Engineer: The target is holo-[acyl-carrier-protein] synthase from Verrucomicrobiae: MIFGTGIDIIDVARIGRVHSRWGEKFLNKFLRPDEIKYCQQQADPSPSIAARFAGKEAVSKAFGTGIGEKLNWHDLEIVHHERGRPMVRLHGKAKVLLMELGGKSVHISLSHSDGQAAAMAVLEG

The starting antibody Fv, numbered sequentially along each chain (H: heavy, L: light, target unprefixed), is: VH: EVQLVESGGGLVQPGGSLRLSCAASGYTFTDYIINWVRQAPGKGLEWVGWINPGTGKTTYAADFKRRFTFSLDTSKSTAYLQMNSLRAEDTAVYYCAKAHLDDIRFYSYLDVWGQGTLVTVSS VL: DIQMTQSPSSLSASVGDRVTITCSASQDIRSYLNWYQQKPGKAPKVLIYFADNLLSGVPSRFSGSGSGTDFTLTISSLQPEDFATYYCQQSYSDSWTFGQGTKVEIK

Structure prediction before any mutation:
């Protein structure tokens, strides 16, 4: 049963400008260490960074909470994005929130180009 | 308490040089970008550029790239604006301002400003 | 650079009036627009960020709206302390730019 859905779109170029301006402080606001490492290994990290931002936003909308007290950026981890179907790994408050809602799993789909990154999420119960 | 204090303004002749200072206190200097903004007497605000004290990266408005240079002394939590080949139209109050970066869609604005320092370029 | 054009350049108003200031961008900046207030002899102070979000401590008579290229700052009932110059500023691009300012004077 679908308990919630979320979608998000963000400009890849905008992400690139913010990353260039703020450096590591920008990445640390919403990415976990392994995600930062993955993105920085790319020739152009901006699409991967933007896809993860959009993915986490979409997941937060599927939970119905947005990012805030009940669900933090670092409670979500996007894994195995480029080798196959992307997945979200839940940490901390995200695990608790899933259990409180009676959910079973969260699914995501990511797409990106030089122009935009898009993500959708489905909370399944 | 977060504070920025500009200094180093004064009277200078055309073609001269001047270095402005922006002393920061009350926060971790390397965590936030410093912007320079100027305002000619009776005129509007004009963005000069920014420097990231954590990375040393800079961006300048096109009109200032060749004559103005940003630098840092992180041990003194101070940013500098070196102005060269000064012209009469560079007469202005010069502000430094700390940028804020929010984690929601990463919007940013200038949240703390210094009091400004006056530069007068005149024969 | 993205050019920001404010209208009007100045206006005269009475206490209690509704004041509207517009800001147009030369290209789409989404909602990455800030509004600043500056009183004579003082540094500017941010009022509104991301088009329509008031900073803490800013009176509710101030509001922002718009997206894309056209933005509005509204003061619903002008107070004596609101006589100042107002600037819009885009934060979308690497090179930030300010509008030329709108001076709000007492009638």
């Amino acid at each position: 049963m679908i308990f919630g859905t979320g979608i998000d779109i963000i400009d890849v170029a905008r992400i690139g400008r913010v990353h260039s301006r703020w450096g590591e402080k920008f990445l640390n606001k919403f990415l976990r260490p392994d995600e930062i490492k993955y993105c920085q290994q790319q020739a152009d990290p901006s699409p991967s960074i933007a896809a993860r931002f959009a993915g986490k936003e979409a997941v937060s909308k599927a939970f119905g909470t947005g990012i805030g007290e009940k669900l933090n950026w670092h409670d979500l981890e996007i894994v195995h994005h480029e080798r196959g179907r992307p997945m979200v790994r839940l940490h901390g408050k995200a695990k608790v929130l899933l259990m409180e809602l009676g959910g079973k799993s969260v699914h995501i789909s990511l797409s990106h180009s030089d122009g935009q990154a898009a993500a959708m999420a489905v909370l399944e119960g | 308490e977060v504070q920025l204090v500009e200094s180093g303004g004064g009277l200078v002749q055309p073609g001269g040089s001047l270095r402005l200072s922006c002393a920061a206190s009350g926060y971790t200097f390397t965590d936030y970008i410093i912007n320079w903004v100027r305002q000619a007497p009776g005129k509007g605000l004009e963005w000069v550029g920014w420097i990231n004290p954590g990375t040393g990266k800079t961006t300048y408005a096109a009109d200032f790239k060749r004559r103005f240079t940003f630098s840092l002394d992180t041990s003194k939590s101070t940013a500098y604006l070196q102005m060269n080949s000064l012209r009469a139209e560079d007469t202005a109050v010069y502000y430094c301002a700390k940028a804020h970066l929010d984690d929601i869609r990463f919007y940013s604005y200038l949240d703390v400003w210094g009091q400004g320092t006056l530069v007068t370029v005149s024969s | 650079d993205i050019q920001m054009t404010q209208s009007p350049s100045s206006l005269s108003a009475s206490v209690g009036d509704r004041v509207t200031i517009t800001c147009s961008a030369s290209q789409d900046i989404r909602s990455y627009l800030n509004w600043y207030q500056q009183k004579p002899g003082k540094a500017p102070k941010v009022l509104i960020y991301f088009a329509d979000n008031l900073l803490s401590g800013v009176p509710s008579r101030f509001s922002g709206s718009g997206s894309g290229t056209d933005f509005t700052l509204t003061i619903s009932s002008l107070q004596p302390e609101d006589f100042a110059t107002y600037y819009c500023q885009q934060s979308y691009s690497d090179s930030w730019t300010f509008g030329q300012g709108t001076k709000v004077e007492i009638k």

Analyst: All structures and binding outcomes here are computed predictions, not measurements.

Engineer: H:R105 forms salt bridges with D8 and E57, hydrogen-bonds to I9's backbone and rests against F53. L:R30 pairs with D11. Does binding survive H:R105->I and L:R30->N intact?

Analyst: No, predicted binding weakens sharply, and no reliable pose emerges. Losing both charges opposite acidic residues is a plausible cause.

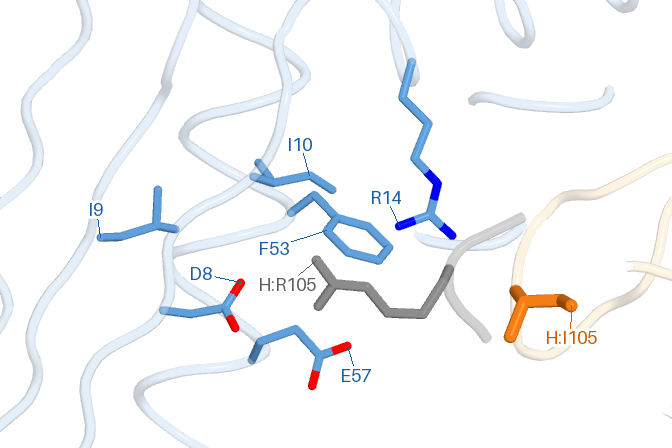
H:R105->I, old side chain gray and new orange, with target residues including D8, F53 and E57 in blue. Dashes in these pictures mark polar contacts in a single prediction; the discussion ignores those that don't recur across predictions.

Engineer: H:R105->Y replaces that same arginine, and L:S91->D a serine grazing R14. True or false: they strengthen binding.

Analyst: False; predicted binding is essentially unchanged, so neither is kept. Tyrosine only brushes E57, but the backbones of L:D91 and L:Y92 gain hydrogen bonds to R14, perhaps compensating.

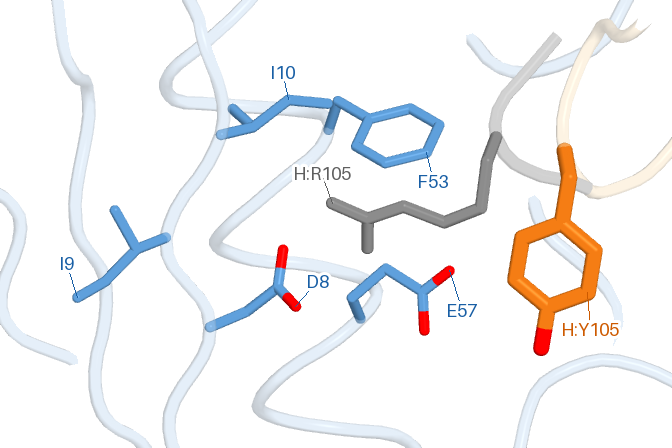
H:R105->Y beside target D8, F53 and E57.

Engineer: H:D31 lies against K25, and H:I33 against R21 and W22. Do H:D31->S and H:I33->Q weaken the interaction?

Analyst: Yes, greatly in the prediction, leaving no dependable pose. Polar glutamine may suit the packing against W22 poorly, though either substitution could be responsible.

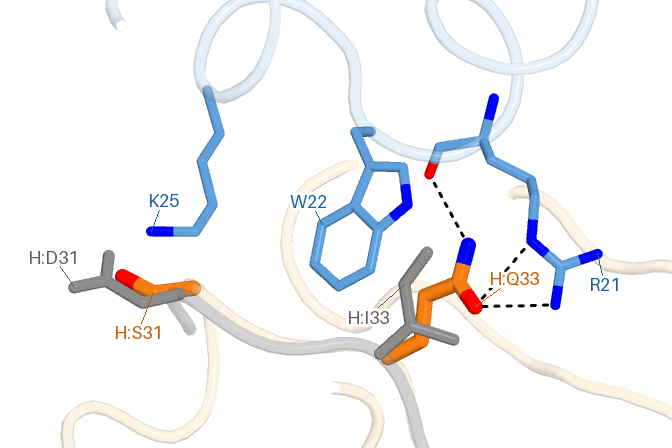
H:I33->Q and H:D31->S with target R21, W22 and K25.

Engineer: Does H:R105->I alone, replacing the partner of D8 and E57, make a better or worse binder?

Analyst: A far worse predicted binder, with no trustworthy pose. This substitution is damaging by itself, probably because short, branched isoleucine offers neither reach nor polar contacts.

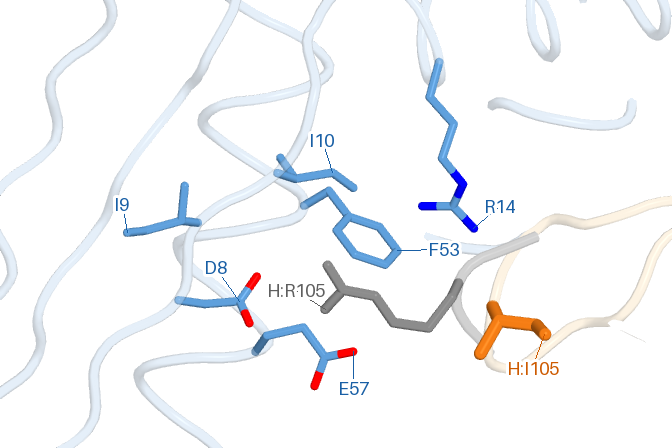
H:R105->I near target D8, I9 and E57.

Engineer: H:I33 contacts R21 and W22, while L:S93 skims R17 and R21. Should I expect H:I33->V and L:S93->G to boost binding?

Analyst: Yes, a boost is predicted, and both enter the working design. Their contacts stay the same, leaving the gain unexplained.

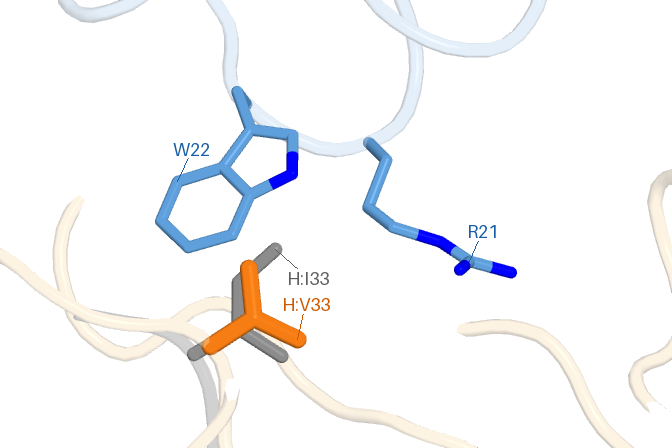
H:I33->V beside target R21 and W22.

Engineer: H:W50 leans on R21, and H:R105 still engages D8 and E57. Does binding survive H:W50->Q and H:R105->F intact?

Analyst: No, modelled binding falls steeply, without a reliable pose. Lost aromatic packing on R21, lost salt bridges, or both may account for it.

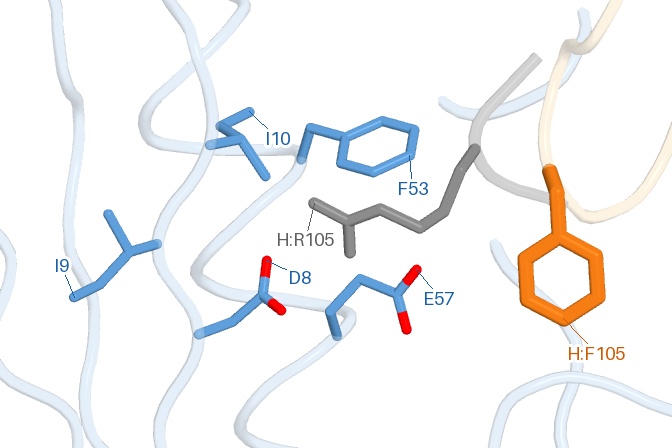
H:R105->F with target D8, F53 and E57.

Engineer: H:D103 now forms a salt bridge with K29, and L:Y32 rests on R14. True or false: H:D103->L with L:Y32->Q strengthens binding.

Analyst: False; predicted binding gets much weaker. Leucine contacts F26, K29, F30, F53 and W73, and glutamine hydrogen-bonds to R14. However, H:L101 loses its backbone bond to K29, and H:R105 loses D8 and F53. The added packing apparently cannot repay those losses.

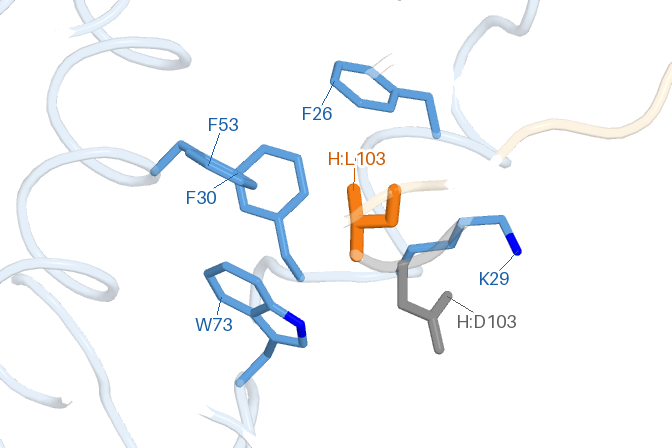
H:D103->L among target F26, K29, F30, F53 and W73.

Engineer: H:D102 has no lasting target contact. Does H:D102->G weaken the interaction?

Analyst: No, the predicted interaction tightens, and the working design takes it. Glycine only grazes K29, so the benefit may come from backbone freedom in CDR-H3.

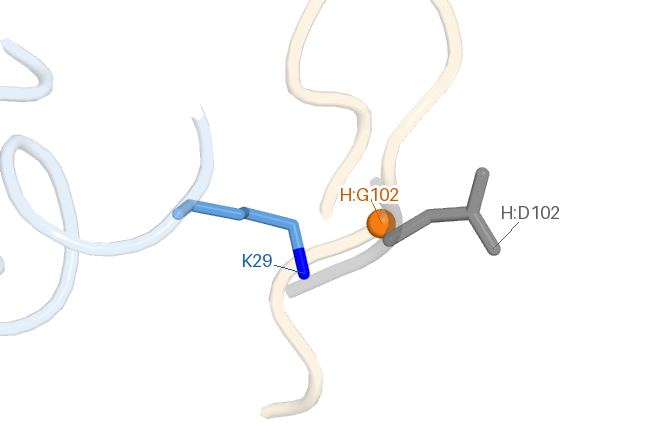
H:D102->G near target K29.

Engineer: H:G102 brushes K29, and H:D103 pairs with it. Do H:G102->D and H:D103->Y make a better or worse binder?

Analyst: A worse one, as modelled. Tyrosine lies against F26 and K29, while H:L101 loses both. The salt bridge goes too, but undoing the favorable glycine may itself explain the decline.

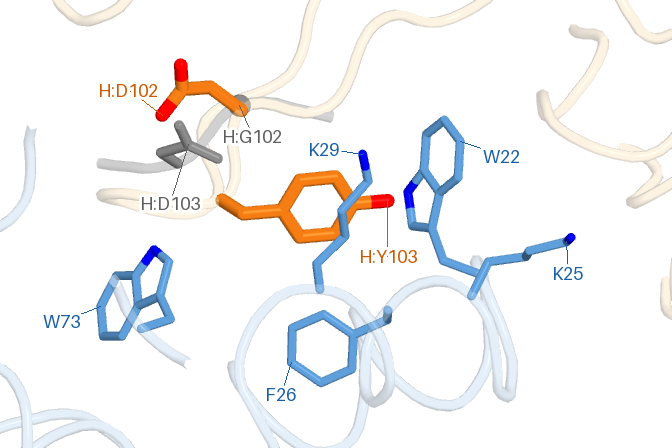
H:D103->Y and H:G102->D with target F26, K29 and W73.

Engineer: H:D31 lightly touches W22 and K25, and H:N52 hydrogen-bonds to R21's backbone. Should I expect H:D31->W and H:N52->D to boost binding?

Analyst: No, expect a large decline, with no convincing pose. Aspartate cannot donate asparagine's hydrogen bond, which may matter, as may tryptophan's bulk.

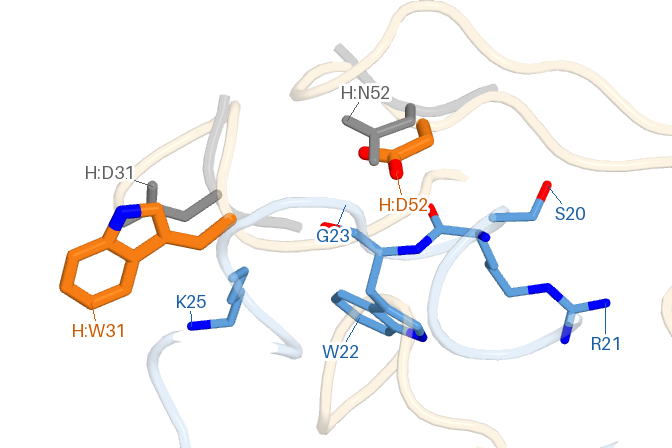
H:N52->D and H:D31->W, overlaid on the earlier design's pose, near target R21, W22 and K25.

Engineer: H:Y32 sits against W22 and K25. L:Y92 contacts R14 and bonds to R17 through its backbone. Does binding survive H:Y32->R and L:Y92->G intact?

Analyst: No, predicted binding weakens severely, and the pose is uncertain. Removing both rings probably costs packing, and the arginine may repel K25.

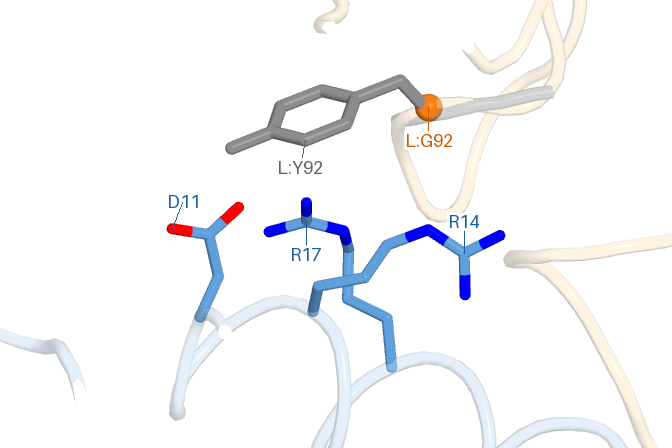
L:Y92->G, overlaid on the earlier design's pose, with target D11, R14 and R17.

Engineer: L:Y32 rests on R14, and L:W96 on R21. True or false: L:Y32->K with L:W96->V strengthens binding.

Analyst: False; computed binding gets far weaker. Lysine puts positive charge against R14, and valine has no stable contact. H:R105 and H:F106 lose their hydrogen bonds to I9 and R14, and L:R30 its bridge to D11. Repulsion and lost packing may unsettle the wider interface.

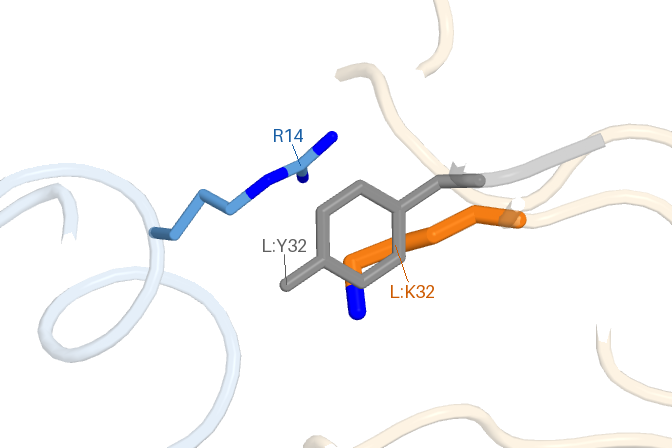
L:Y32->K beside target R14.

Engineer: H:G54 makes no consistent contact, and H:S108 just reaches W22. Do H:G54->D and H:S108->E weaken the interaction?

Analyst: No, the modelled interaction tightens, and both join the working design. H:E108 forms salt bridges with R14 and R21 and hydrogen-bonds to W22, though L:D94 loses a backbone bond to R21. H:D54 still lacks steady contacts, so glutamate's charge pairing is the likelier cause, but no round separates them.

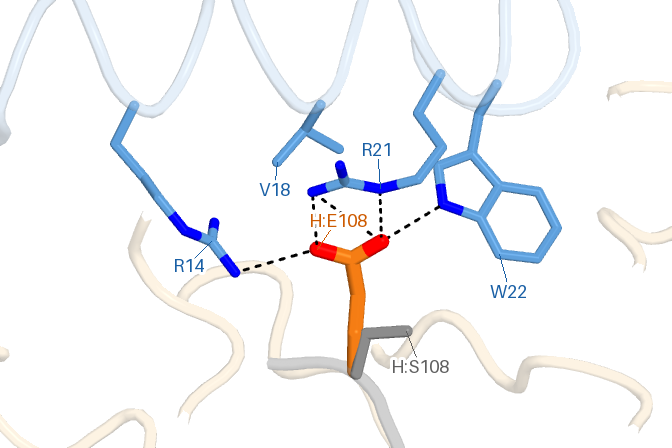
H:S108->E among target R14, V18, R21 and W22.

Engineer: H:N52 bonds to R21's backbone, and L:W96 lies against that arginine. Do H:N52->Q and L:W96->E make a better or worse binder?

Analyst: A worse binder, by prediction. Glutamate pairs with R21 and H:E108 gains packing against W22, but glutamine merely skims R21 and W22. Another salt bridge seemingly cannot replace the ring and hydrogen bond together.

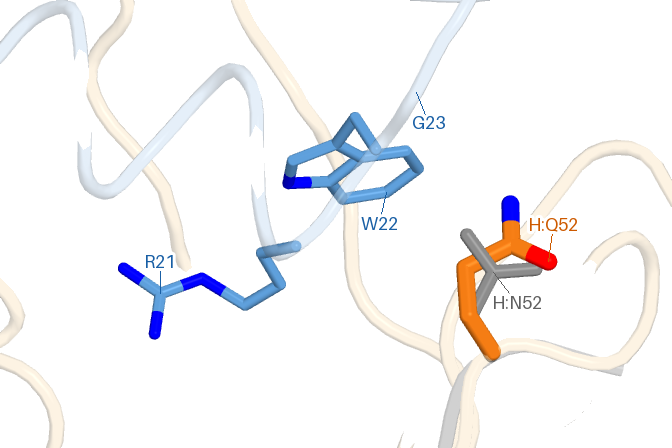
H:N52->Q near target R21, W22 and G23.

Engineer: H:G102 grazes K29, while L:Y92 hydrogen-bonds to D11 and R17 and leans on R14. Should I expect H:G102->E and L:Y92->N to boost binding?

Analyst: No, expect a decline. Glutamate still only grazes K29, and asparagine keeps just the backbone bond to R17. H:R105 trades D8 and I9 for E57. Lost tyrosine contacts and glycine flexibility may outweigh new CDR-H3 contacts with W73 and K29.

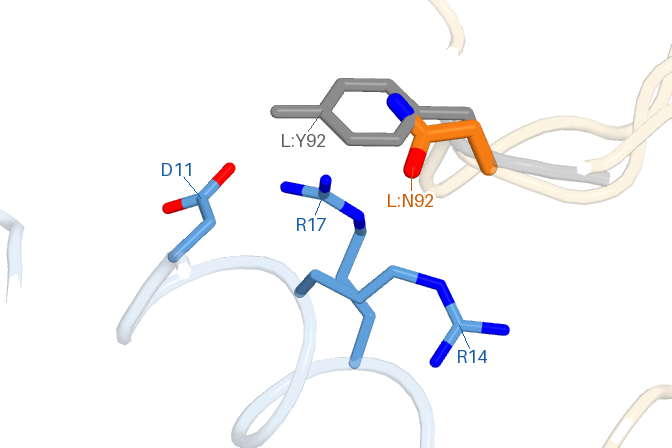
L:Y92->N with target D11, R14 and R17.

Engineer: H:R105 bonds to D8 and I9 and touches I10 and F53, while L:Y32 contacts R14. Does binding survive H:R105->M and L:Y32->N intact?

Analyst: No, it is predicted to weaken. Methionine only brushes E57, and H:L101 loses V18. Asparagine hydrogen-bonds to R14, apparently too little compensation.

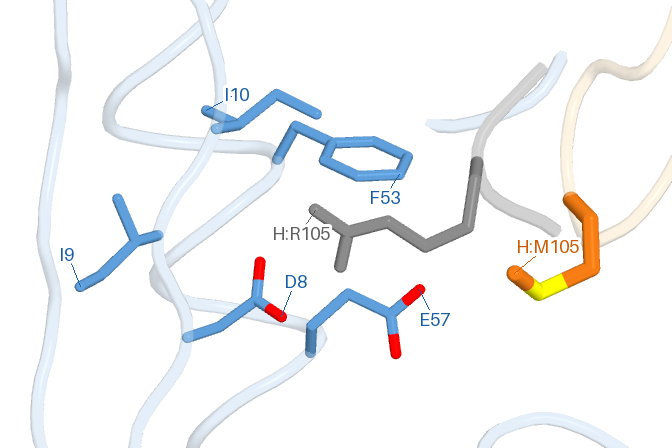
H:R105->M beside target D8, I9, F53 and E57.

Engineer: H:L101 nestles among V18, W22, F26 and K29, its backbone bonding to K29. L:Y32 rests on R14. True or false: H:L101->Y with L:Y32->Q strengthens binding.

Analyst: False; predicted binding gets weaker. Glutamine touches and hydrogen-bonds to R14, but H:Y101 retains only packing against W22 and K29. Leucine may fit this hydrophobic patch better.

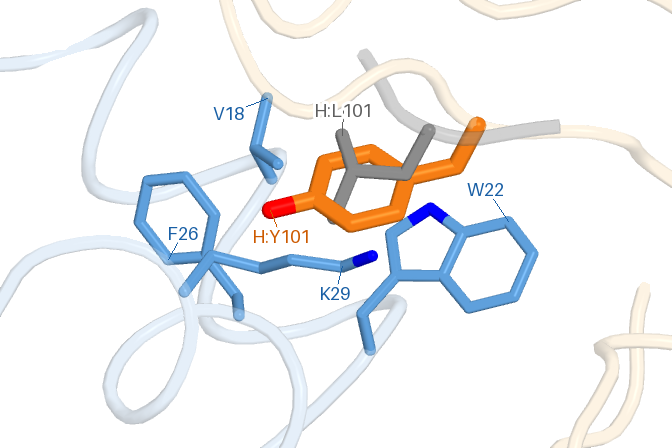
H:L101->Y among target V18, W22, F26 and K29.

Engineer: Which design comes out best?

Analyst: The working design carrying H:I33->V, H:G54->D, H:D102->G, H:S108->E and L:S93->G, predicted to bind far better than the start: VH: EVQLVESGGGLVQPGGSLRLSCAASGYTFTDYVINWVRQAPGKGLEWVGWINPDTGKTTYAADFKRRFTFSLDTSKSTAYLQMNSLRAEDTAVYYCAKAHLGDIRFYEYLDVWGQGTLVTVSS VL: DIQMTQSPSSLSASVGDRVTITCSASQDIRSYLNWYQQKPGKAPKVLIYFADNLLSGVPSRFSGSGSGTDFTLTISSLQPEDFATYYCQQSYGDSWTFGQGTKVEIK

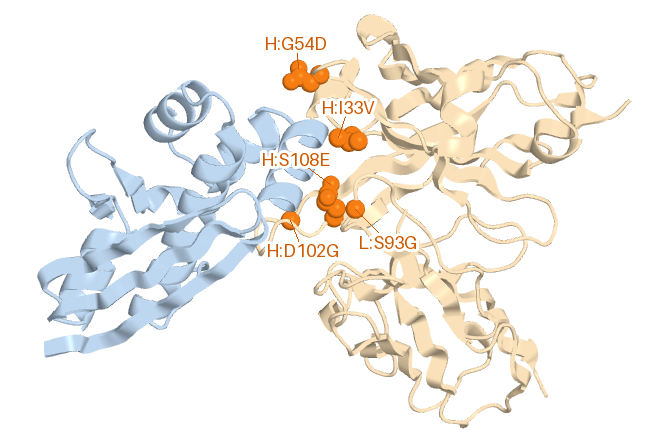
The final complex, target pale blue and binder pale orange, with side chains changed from the start as orange spheres.

Engineer: What does this target want from a binder?

Analyst: The predictions favor hydrophobic H:L101 and H:F106 against the helical patch around F26, with H:V33 and H:Y32 against W22. Around R14 and R21, they favor acidic H:E108 alongside aromatic H:W50, L:Y32, L:Y92 and L:W96. H:R105 and L:R30 complement D8 and D11, H:N52 bonds to R21's backbone, and glycine suits H:102.

They argue against isoleucine at H:105, although tyrosine is tolerated there alongside L:D91. Less certainly, since these substitutions come in pairs, they disfavor positive charge beside R14, large hydrophobic residues at H:103, and trading the aromatic rings for smaller or polar side chains.